# Reshaping a minibinder against a GyrI-like protein

The target was a GyrI-like small molecule binding domain-containing protein.

Target sequence: MTIDYKKTQKDLYQPKLSPSIIDVPEMVFIMVDGYGDPNTSAEYQSAVEILYGLSYSIKMSKKNGDRPEGYFDYVVPPLEGLWWHRDGSVISDIFDKAQFAWTSMIRQPEFVTSEVFDSLKGVLAKKKPELDLSLARLEKFTEGLCAQILHIGSYDDEPATMAMLERFIAQIGMQPDFTKKRRHHEVYLNDPRKTAPEKLKTVIRYPIRRKED

Starting minibinder: QSSSKLSSEELQELLDEFKAAKNEEEGAEVFEKMLDMLANGQMSFDQFLEIMEEAEDEDDDDQ

Predicted complex (target, then binder):
């Protein structure tokens, strides 16, 4: 049986169009940090290649005699991103994308230990020496209390959806909790190469806290 | 790198090799072949992703 997190954890990956609260548990991610406009940056393209190259190398590590301890079959989870401005401020103008800073990441199943990760990183490095795999790290990340909303449409249409999420957060007596560890978060649910922009699905997630805090 | 290094027919042949794999070892051999093709410049990264994503979608109808 193959585990697909999009189907087994629908609260995380299939939120409704109306905004909602979620307490996001600890997950394991492969992460790559960088800067610049995701649409034109070779750095971002390289990060995505690193993330998928490693993720599929781990998935395909089930070969006889080489199977990691605790391995189970799974679908590679969606690409995710954390976003902010280079000065640390909150994203407020998506058209000034040259000033974006980001962490691109793909969730990994819990059997992926540092030993498994380092081993498969070494294997991939031999096959694709042009990828700078030193940029990739394995990290546990507990995002915690958040508000989220499903965005359907192009990435350029997100400001209207973000405004809806911000209004919801205020209406429930809370506020965004953006810090160095708690960022604007997106989960990219489908492949922009195969999906018309108006049909793209993106989870937009904000960390939140009570206003009294 | 060129984004269209393999023909549509060649991409389909690789996907068909995944579908024809009788066990995990045969599937891993196809994957190793694809990694070699990436290393040699015979396959673009976009083509690699297309095959891997389509192989995962075999038993899963996603709308």
């Amino acid at each position: 049986m193959t585990i697909d997190y999009k189907k087994t954890q629908k609260d995380l990956y299939q939120p409704k169009l109306s905004p909602s609260i979620i307490d996001v548990p600890e997950m394991v991610f492969i992460m790559v940090d960088g800067y610049g406009d995701p649409n034109t940056s070779a750095e971002y393209q390289s990060a995505v290649e690193i993330l998928y190259g490693l993720s599929y190398s781990i998935k395909m590590s089930k070969k006889n005699g080489d199977r990691p301890e605790g391995y189970f079959d799974y679908v590679v989870p969606p690409l995710e991103g954390l976003w902010w401005h280079r000065d640390g401020s909150v994203i407020s103008d998506i058209f000034d994308k040259a000033q974006f800073a980001w962490t691109s990441m793909i969730r990994q199943p819990e059997f992926v230990t540092s030993e498994v990760f380092d081993s498969l990183k070494g294997v991939l490095a031999k096959k694709k020496p042009e990828l700078d795999l030193s940029l990739a790290r394995l990290e546990k990340f507990t995002e915690g209390l958040c508000a989220q909303i499903l965005h359907i449409g192009s990435y350029d249409d997100e400001p209207a959806t973000m405004a809806m999420l911000e209004r919801f957060i205020a209406q429930i007596g809370m506020q965004p909790d953006f810090t160095k560890k708690r960022r604007h978060h997106e989960v990219y649910l489908n492949d922009p190469r195969k999906t018309a922009p108006e049909k793209l699905k993106t989870v937009i997630r904000y960390p939140i806290r009570r206003k009294e805090d | 790198q060129s984004s269209s290094k393999l023909s549509s027919e060649e991409l389909q042949e690789l996907l068909d090799e995944f579908k024809a794999a009788k066990n995990e070892e045969e599937g891993a051999e196809v994957f190793e072949k694809m990694l070699d093709m990436l290393a040699n410049g015979q396959m673009s990264f976009d083509q690699f992703l297309e095959i891997m994503e389509e192989a995962e979608d075999e038993d899963d109808d996603d709308q």

Every structure and outcome described here was predicted by computation, and none was measured.

## Helix 3 beside the target's Tyr56

The first step put isoleucine in place of Met52, a residue on the binder's helix 3 that lay against the target's Tyr56 and Met60. The variant ranked far below the starting design, which remained the reference, the best design so far. It could not be placed on the target with confidence. Isoleucine is shorter than methionine and branches near the backbone, so it may have fitted the space poorly.

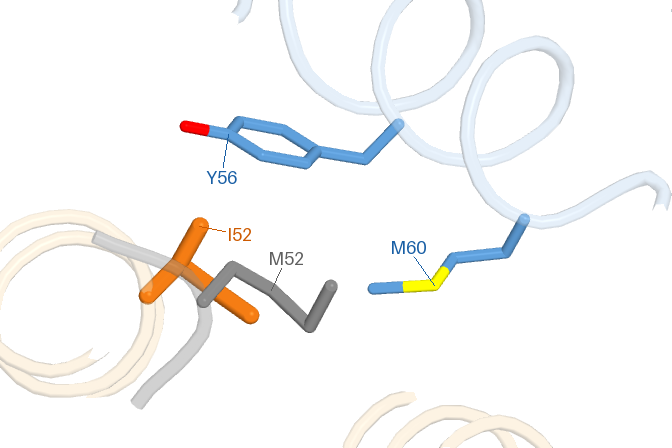
Isoleucine in place of Met52 near the target's Tyr56 and Met60, with the old side chain gray, the new one orange and target residues blue. These views use one predicted model apiece and draw its polar contacts as dashes; only those that persist from model to model count as bonds in the text.

Next came glutamine in place of Glu53, which formed salt bridges with the target's Arg193 and Lys194 but also sat near its Asp191. This design ranked higher and became the reference. Gln53 only grazed those residues and the target's Tyr52 and Tyr56. Relieving the repulsion from Asp191 was probably worth more than the salt bridges.

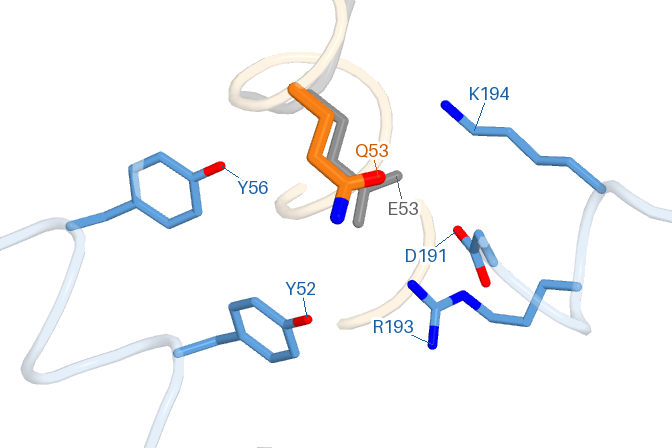
Glutamine in place of Glu53, with the target's Tyr52, Tyr56, Asp191, Arg193 and Lys194.

## Helices 2 and 3 across the target's lysines and tyrosines

The third step combined phenylalanine in place of Ala28, aspartate in place of Glu32 and glutamate in place of Gln42. On helix 2, Ala28 touched the target's Lys63 and Glu32 paired with its Lys63 and Lys127, while Gln42, in a loop, had no steady partner. The variant scored level with the reference and was set aside. Phe28 still met Lys63, the shorter Asp32 kept only the Lys127 bridge, and Glu42 stayed free. The swaps may each have been neutral, or may have cancelled.

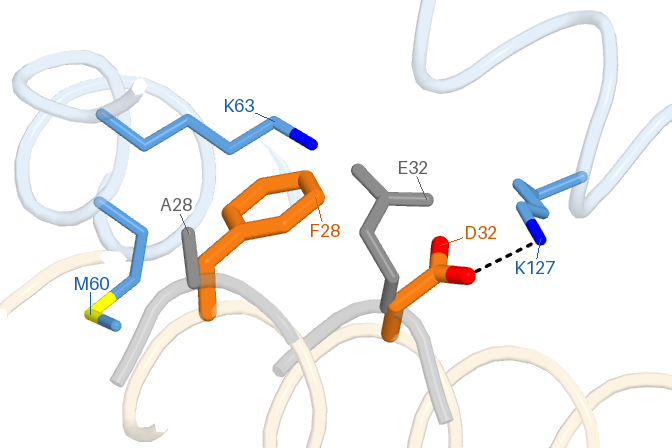
Phenylalanine in place of Ala28 and aspartate in place of Glu32, with the target's Met60, Lys63 and Lys127.

Leucine in place of Glu32, the partner of those same lysines, was then tried with lysine in place of Leu49, which rested on the target's Tyr52 and Tyr56. The pair ranked far lower, and no reliable complex emerged. A charge pushed against the aromatic rings is a plausible cause, though the loss of Glu32's negative charge could also have mattered.

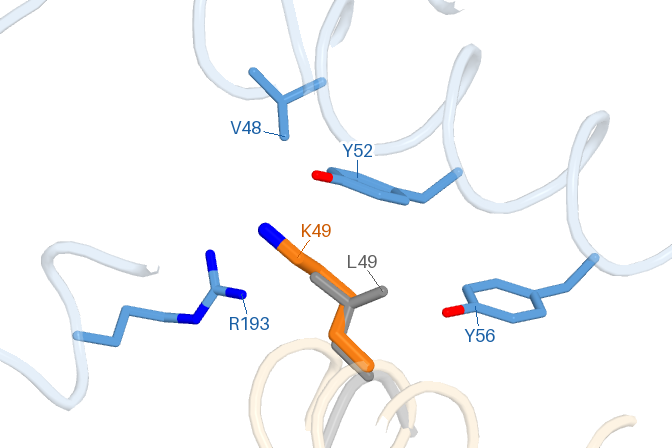
Lysine in place of Leu49, with the variant laid onto the earlier design's pose beside the target's Val48, Tyr52, Tyr56 and Arg193.

Valine in place of Met52 returned to the side chain spanning the target's Tyr56 and Met60. It scored below the reference. Val52 reached Tyr56 but not Met60, and the binder's Phe48 also lost touch with Tyr56. As with isoleucine, a short, branched side chain seemed a poor substitute, although the contacts did not explain why valine cost less.

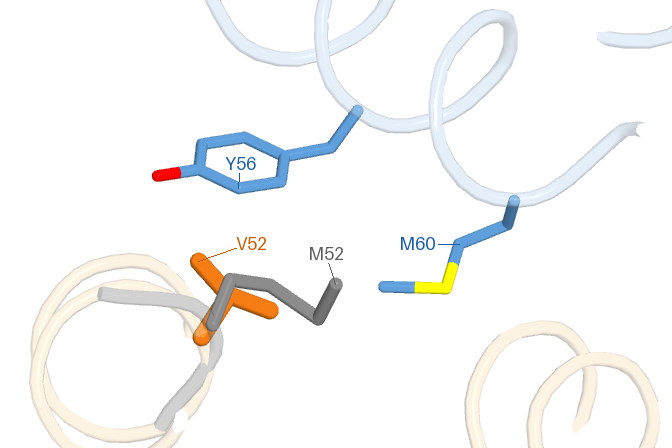
Valine in place of Met52, beside the target's Tyr56 and Met60.

## The C-terminal tail and the start of helix 2

At the binder's C-terminus, arginine went in place of Gln63, which had no lasting contact with the target. The ranking hardly moved, and the swap was dropped. Arg63 found no stable partner either, which likely explains why the added charge made so little difference.

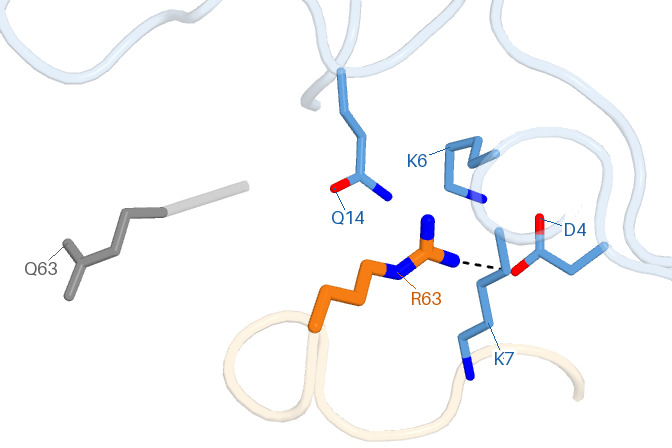
Arginine in place of Gln63, with the old binder laid onto the new pose near the target's Asp4, Lys6, Lys7 and Gln14.

The following step put tryptophan in place of both Glu24 and Asp61. Glu24, on helix 2, leaned on the target's Lys62 and formed a salt bridge with its Arg67, while Asp61, on helix 3, brushed its Lys7 and Lys201. This variant ranked lower. Trp24 lay against the target's Met60, Arg67 and Tyr71, and Trp61 held no steady contact. The binder shifted, with its Ala28 moving from the target's Lys63 to Lys62 and its Asp46 leaving Arg193. Trading a salt bridge for a bulky ring may have displaced it, but neither swap was tested alone.

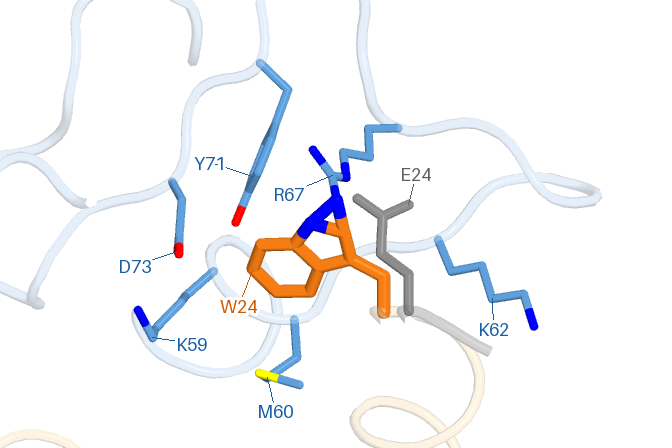
Tryptophan in place of Glu24, with target residues including Met60, Lys62, Arg67 and Tyr71.

## Around the target's Tyr52, Tyr56 and Met60

Tryptophan in place of Phe48 came together with alanine in place of both Asp60 and Asp61, all on helix 3. Phe48 touched the target's Tyr56, Asp60 paired with its Lys6, and Asp61 made only glancing contacts. The design scored above the reference, and all three swaps were carried forward. Trp48 covered the target's Tyr52 as well as Tyr56, Ala60 skimmed its Val75, and Ala61 was free. The broader ring is an appealing explanation, but the alanines, which favor helices and thinned a run of negative charge, may have contributed.

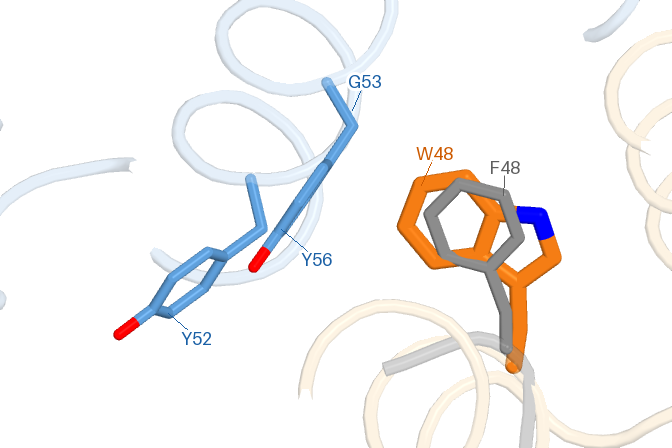
Tryptophan in place of Phe48, with the target's Tyr52, Gly53 and Tyr56.

Phenylalanine in place of Ala28 then reappeared, now with glutamate in place of Asp59. Ala28 sat against the target's Lys63, and Asp59 had no regular partner. The combination ranked higher and took over as the reference. Phe28 contacted the target's Met60 and Lys63, and Glu59 formed a salt bridge with its Lys62, though the binder's Glu32 lost its bridge to Lys127. Both the added nonpolar contact and the longer acid could have helped. Since Phe28 had earlier been part of a neutral step, it could not be credited alone.

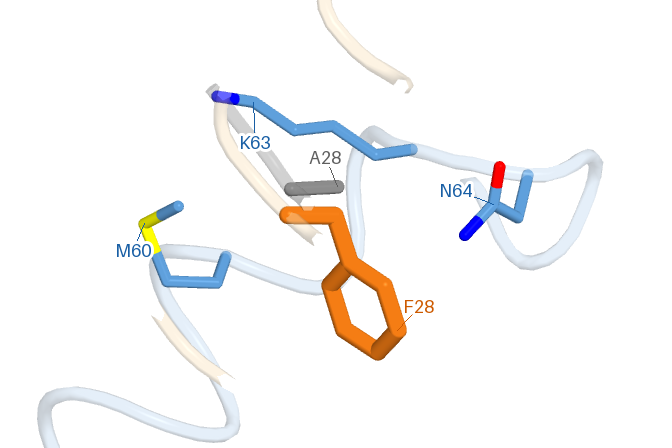
Phenylalanine in place of Ala28, with the target's Met60, Lys63 and Asn64.

The next swap was alanine in place of Trp48, which lay across the target's Tyr52 and Tyr56. It scored far below the reference, and the prediction no longer settled on a trustworthy binding mode. A methyl group cannot cover those rings, so this single swap suggested that the modelled binding depended on a large side chain here.

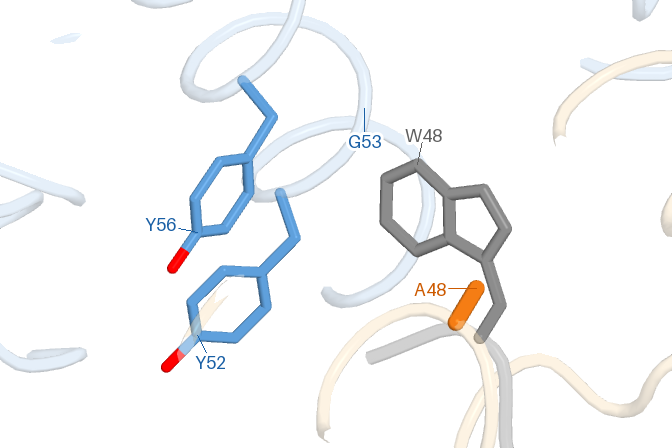
Alanine in place of Trp48, with the target's Tyr52, Gly53 and Tyr56.

## Helix 2 beside the target's Lys128

Near the end of helix 2, asparagine went in place of Leu38, which rested against the target's Lys128. This design ranked higher and became the new reference. Asn38 made a hydrogen bond to the same lysine. A polar amide probably suited that charged neighbor better than a greasy leucine did.

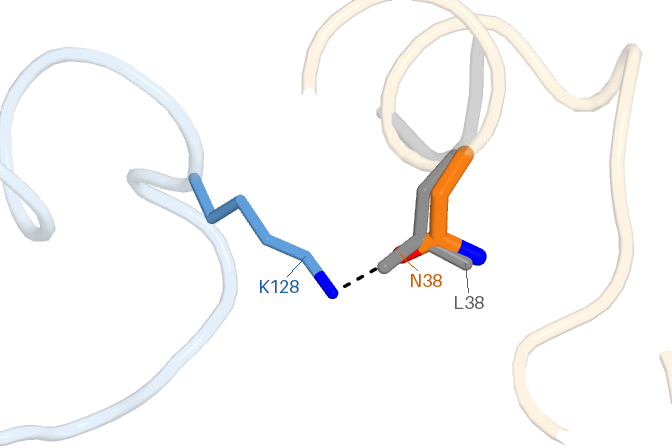
Asparagine in place of Leu38, next to the target's Lys128.

## Along the target's Tyr56, Lys59 and Met60

Phenylalanine in place of Met52 again changed the residue lying on the target's Tyr56 and Met60. The result ranked far lower. Phe52 kept Tyr56 but missed Met60, and a new backbone hydrogen bond from the binder's Asp46 to the target's Arg193 did not compensate. Taken with isoleucine and valine, this implied that hydrophobicity was not enough, and that methionine's long, flexible chain was what fitted.

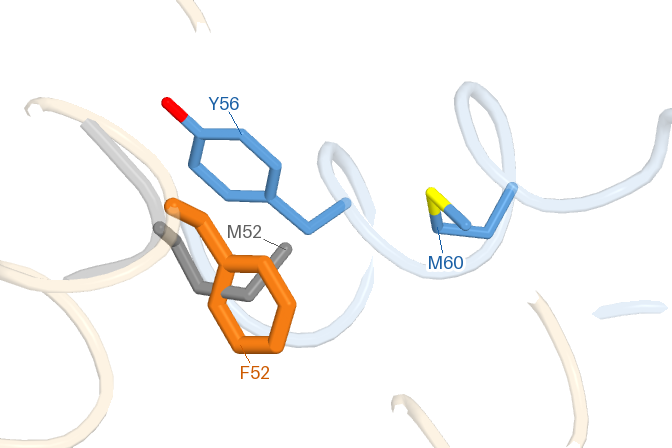
Phenylalanine in place of Met52, beside the target's Tyr56 and Met60.

Another step brought glutamine in place of Phe28, methionine in place of Phe31 and phenylalanine in place of Glu56. Phe28 touched the target's Met60 and Lys63, and Phe31 its Tyr56, Ser57 and Met60. Glu56 nestled by the target's Val75, formed a salt bridge with Lys59, and hydrogen-bonded to Tyr56 and the Val76 backbone.

The variant scored far below the reference. Gln28 retained only Lys63 and Met31 only Met60, while Phe56 lay on Tyr56, Lys59 and Met60 without polar bonds. The binder's Met52 also lost Met60, and its Gln63 lost a hydrogen bond it had by then made to the backbone of the target's Thr2. Dismantling Glu56's network probably hurt, as might the removal of the helix 2 rings.

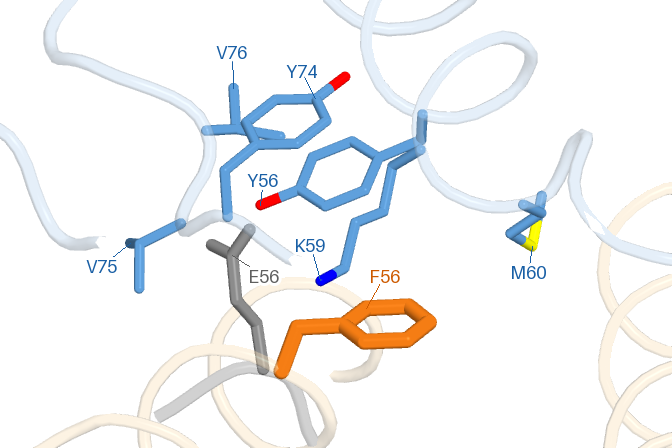
Phenylalanine in place of Glu56, with the target's Tyr56, Lys59, Met60, Tyr74, Val75 and Val76.

Methionine in place of Phe18 was then combined with leucine in place of both Ala39 and Glu56. Phe18, on helix 1, lightly touched the target's Met60, Ala39 skirted its Lys127 and Lys128, and Glu56 held the network just described. The design ranked far lower, with no dependable placement on the target. Leucine cannot make glutamate's polar bonds, which again pointed to the binder's position 56 without isolating it.

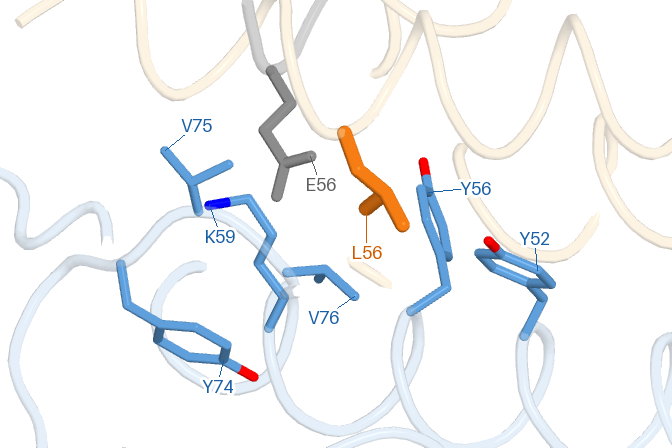
Leucine in place of Glu56, with target residues including Tyr56, Lys59, Val75 and Val76.

## Helix 2 beside the target's Leu124 and Lys127

Alanine in place of Leu35 came with glutamate in place of Asp36 and glycine in place of Glu59. Leu35 lay against the target's Leu124 and Lys127, and Asp36 paired with that lysine. Glu59 bridged the target's Lys59 and Lys62, close to its like-charged Asp73. This set scored far below the reference. Ala35 scarcely reached Lys127, Glu36 and Gly59 had no steady contacts, the binder shifted, and its Gln63 lost the bond to the target's Thr2. Lost packing, lost salt bridges and glycine's tendency to loosen a helix could all have contributed.

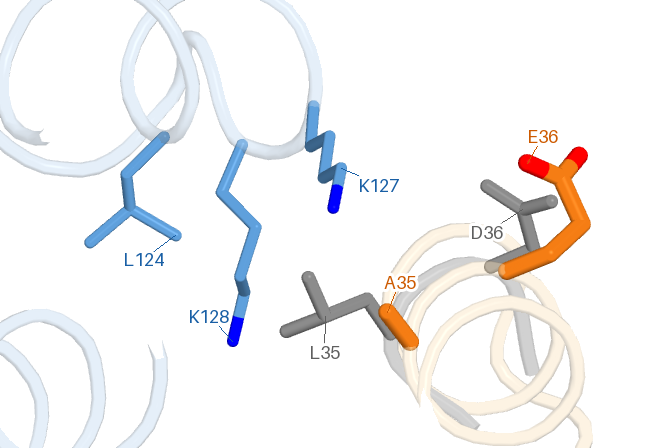
Alanine in place of Leu35 and glutamate in place of Asp36, with the target's Leu124, Lys127 and Lys128.

## The whole interface

The best design was the one that gained Asn38, and it ranked far above the start. It also carried Phe28, Trp48, Gln53, Glu59, Ala60 and Ala61, and its interface was predicted with confidence.

Final minibinder: QSSSKLSSEELQELLDEFKAAKNEEEGFEVFEKMLDMNANGQMSFDQWLEIMQEAEDEEAADQ

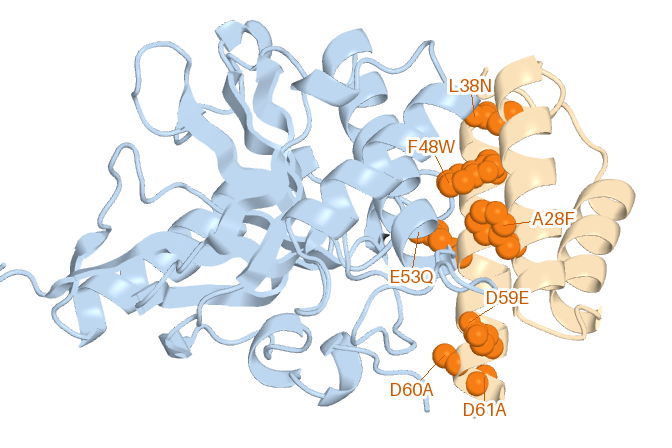
The final complex, with the target pale blue, the binder pale orange and the side chains that differ from the start as orange spheres.

The predictions favored a binder that covered the target's Tyr52, Tyr56 and Met60 with well-fitted nonpolar side chains. The clearest evidence was for a large aromatic at binder position 48 and methionine at 52. Leu49, Phe31 and Phe28 completed that surface, though they were changed only in combinations.

Around this patch, single swaps favored neutral amides, with Gln53 near the target's Asp191 and Asn38 at its Lys128. Combined swaps gave more tentative support to Glu56 for its polar network, Glu59 for the target's Lys59 and Lys62, and Leu35 and Asp36 against its Lys127.

The predictions argued against cutting binder position 48 down to alanine, or putting a β-branched residue or phenylalanine at 52. Less directly, they also disfavored a positive charge at 49, tryptophan at 24 and a nonpolar side chain at 56.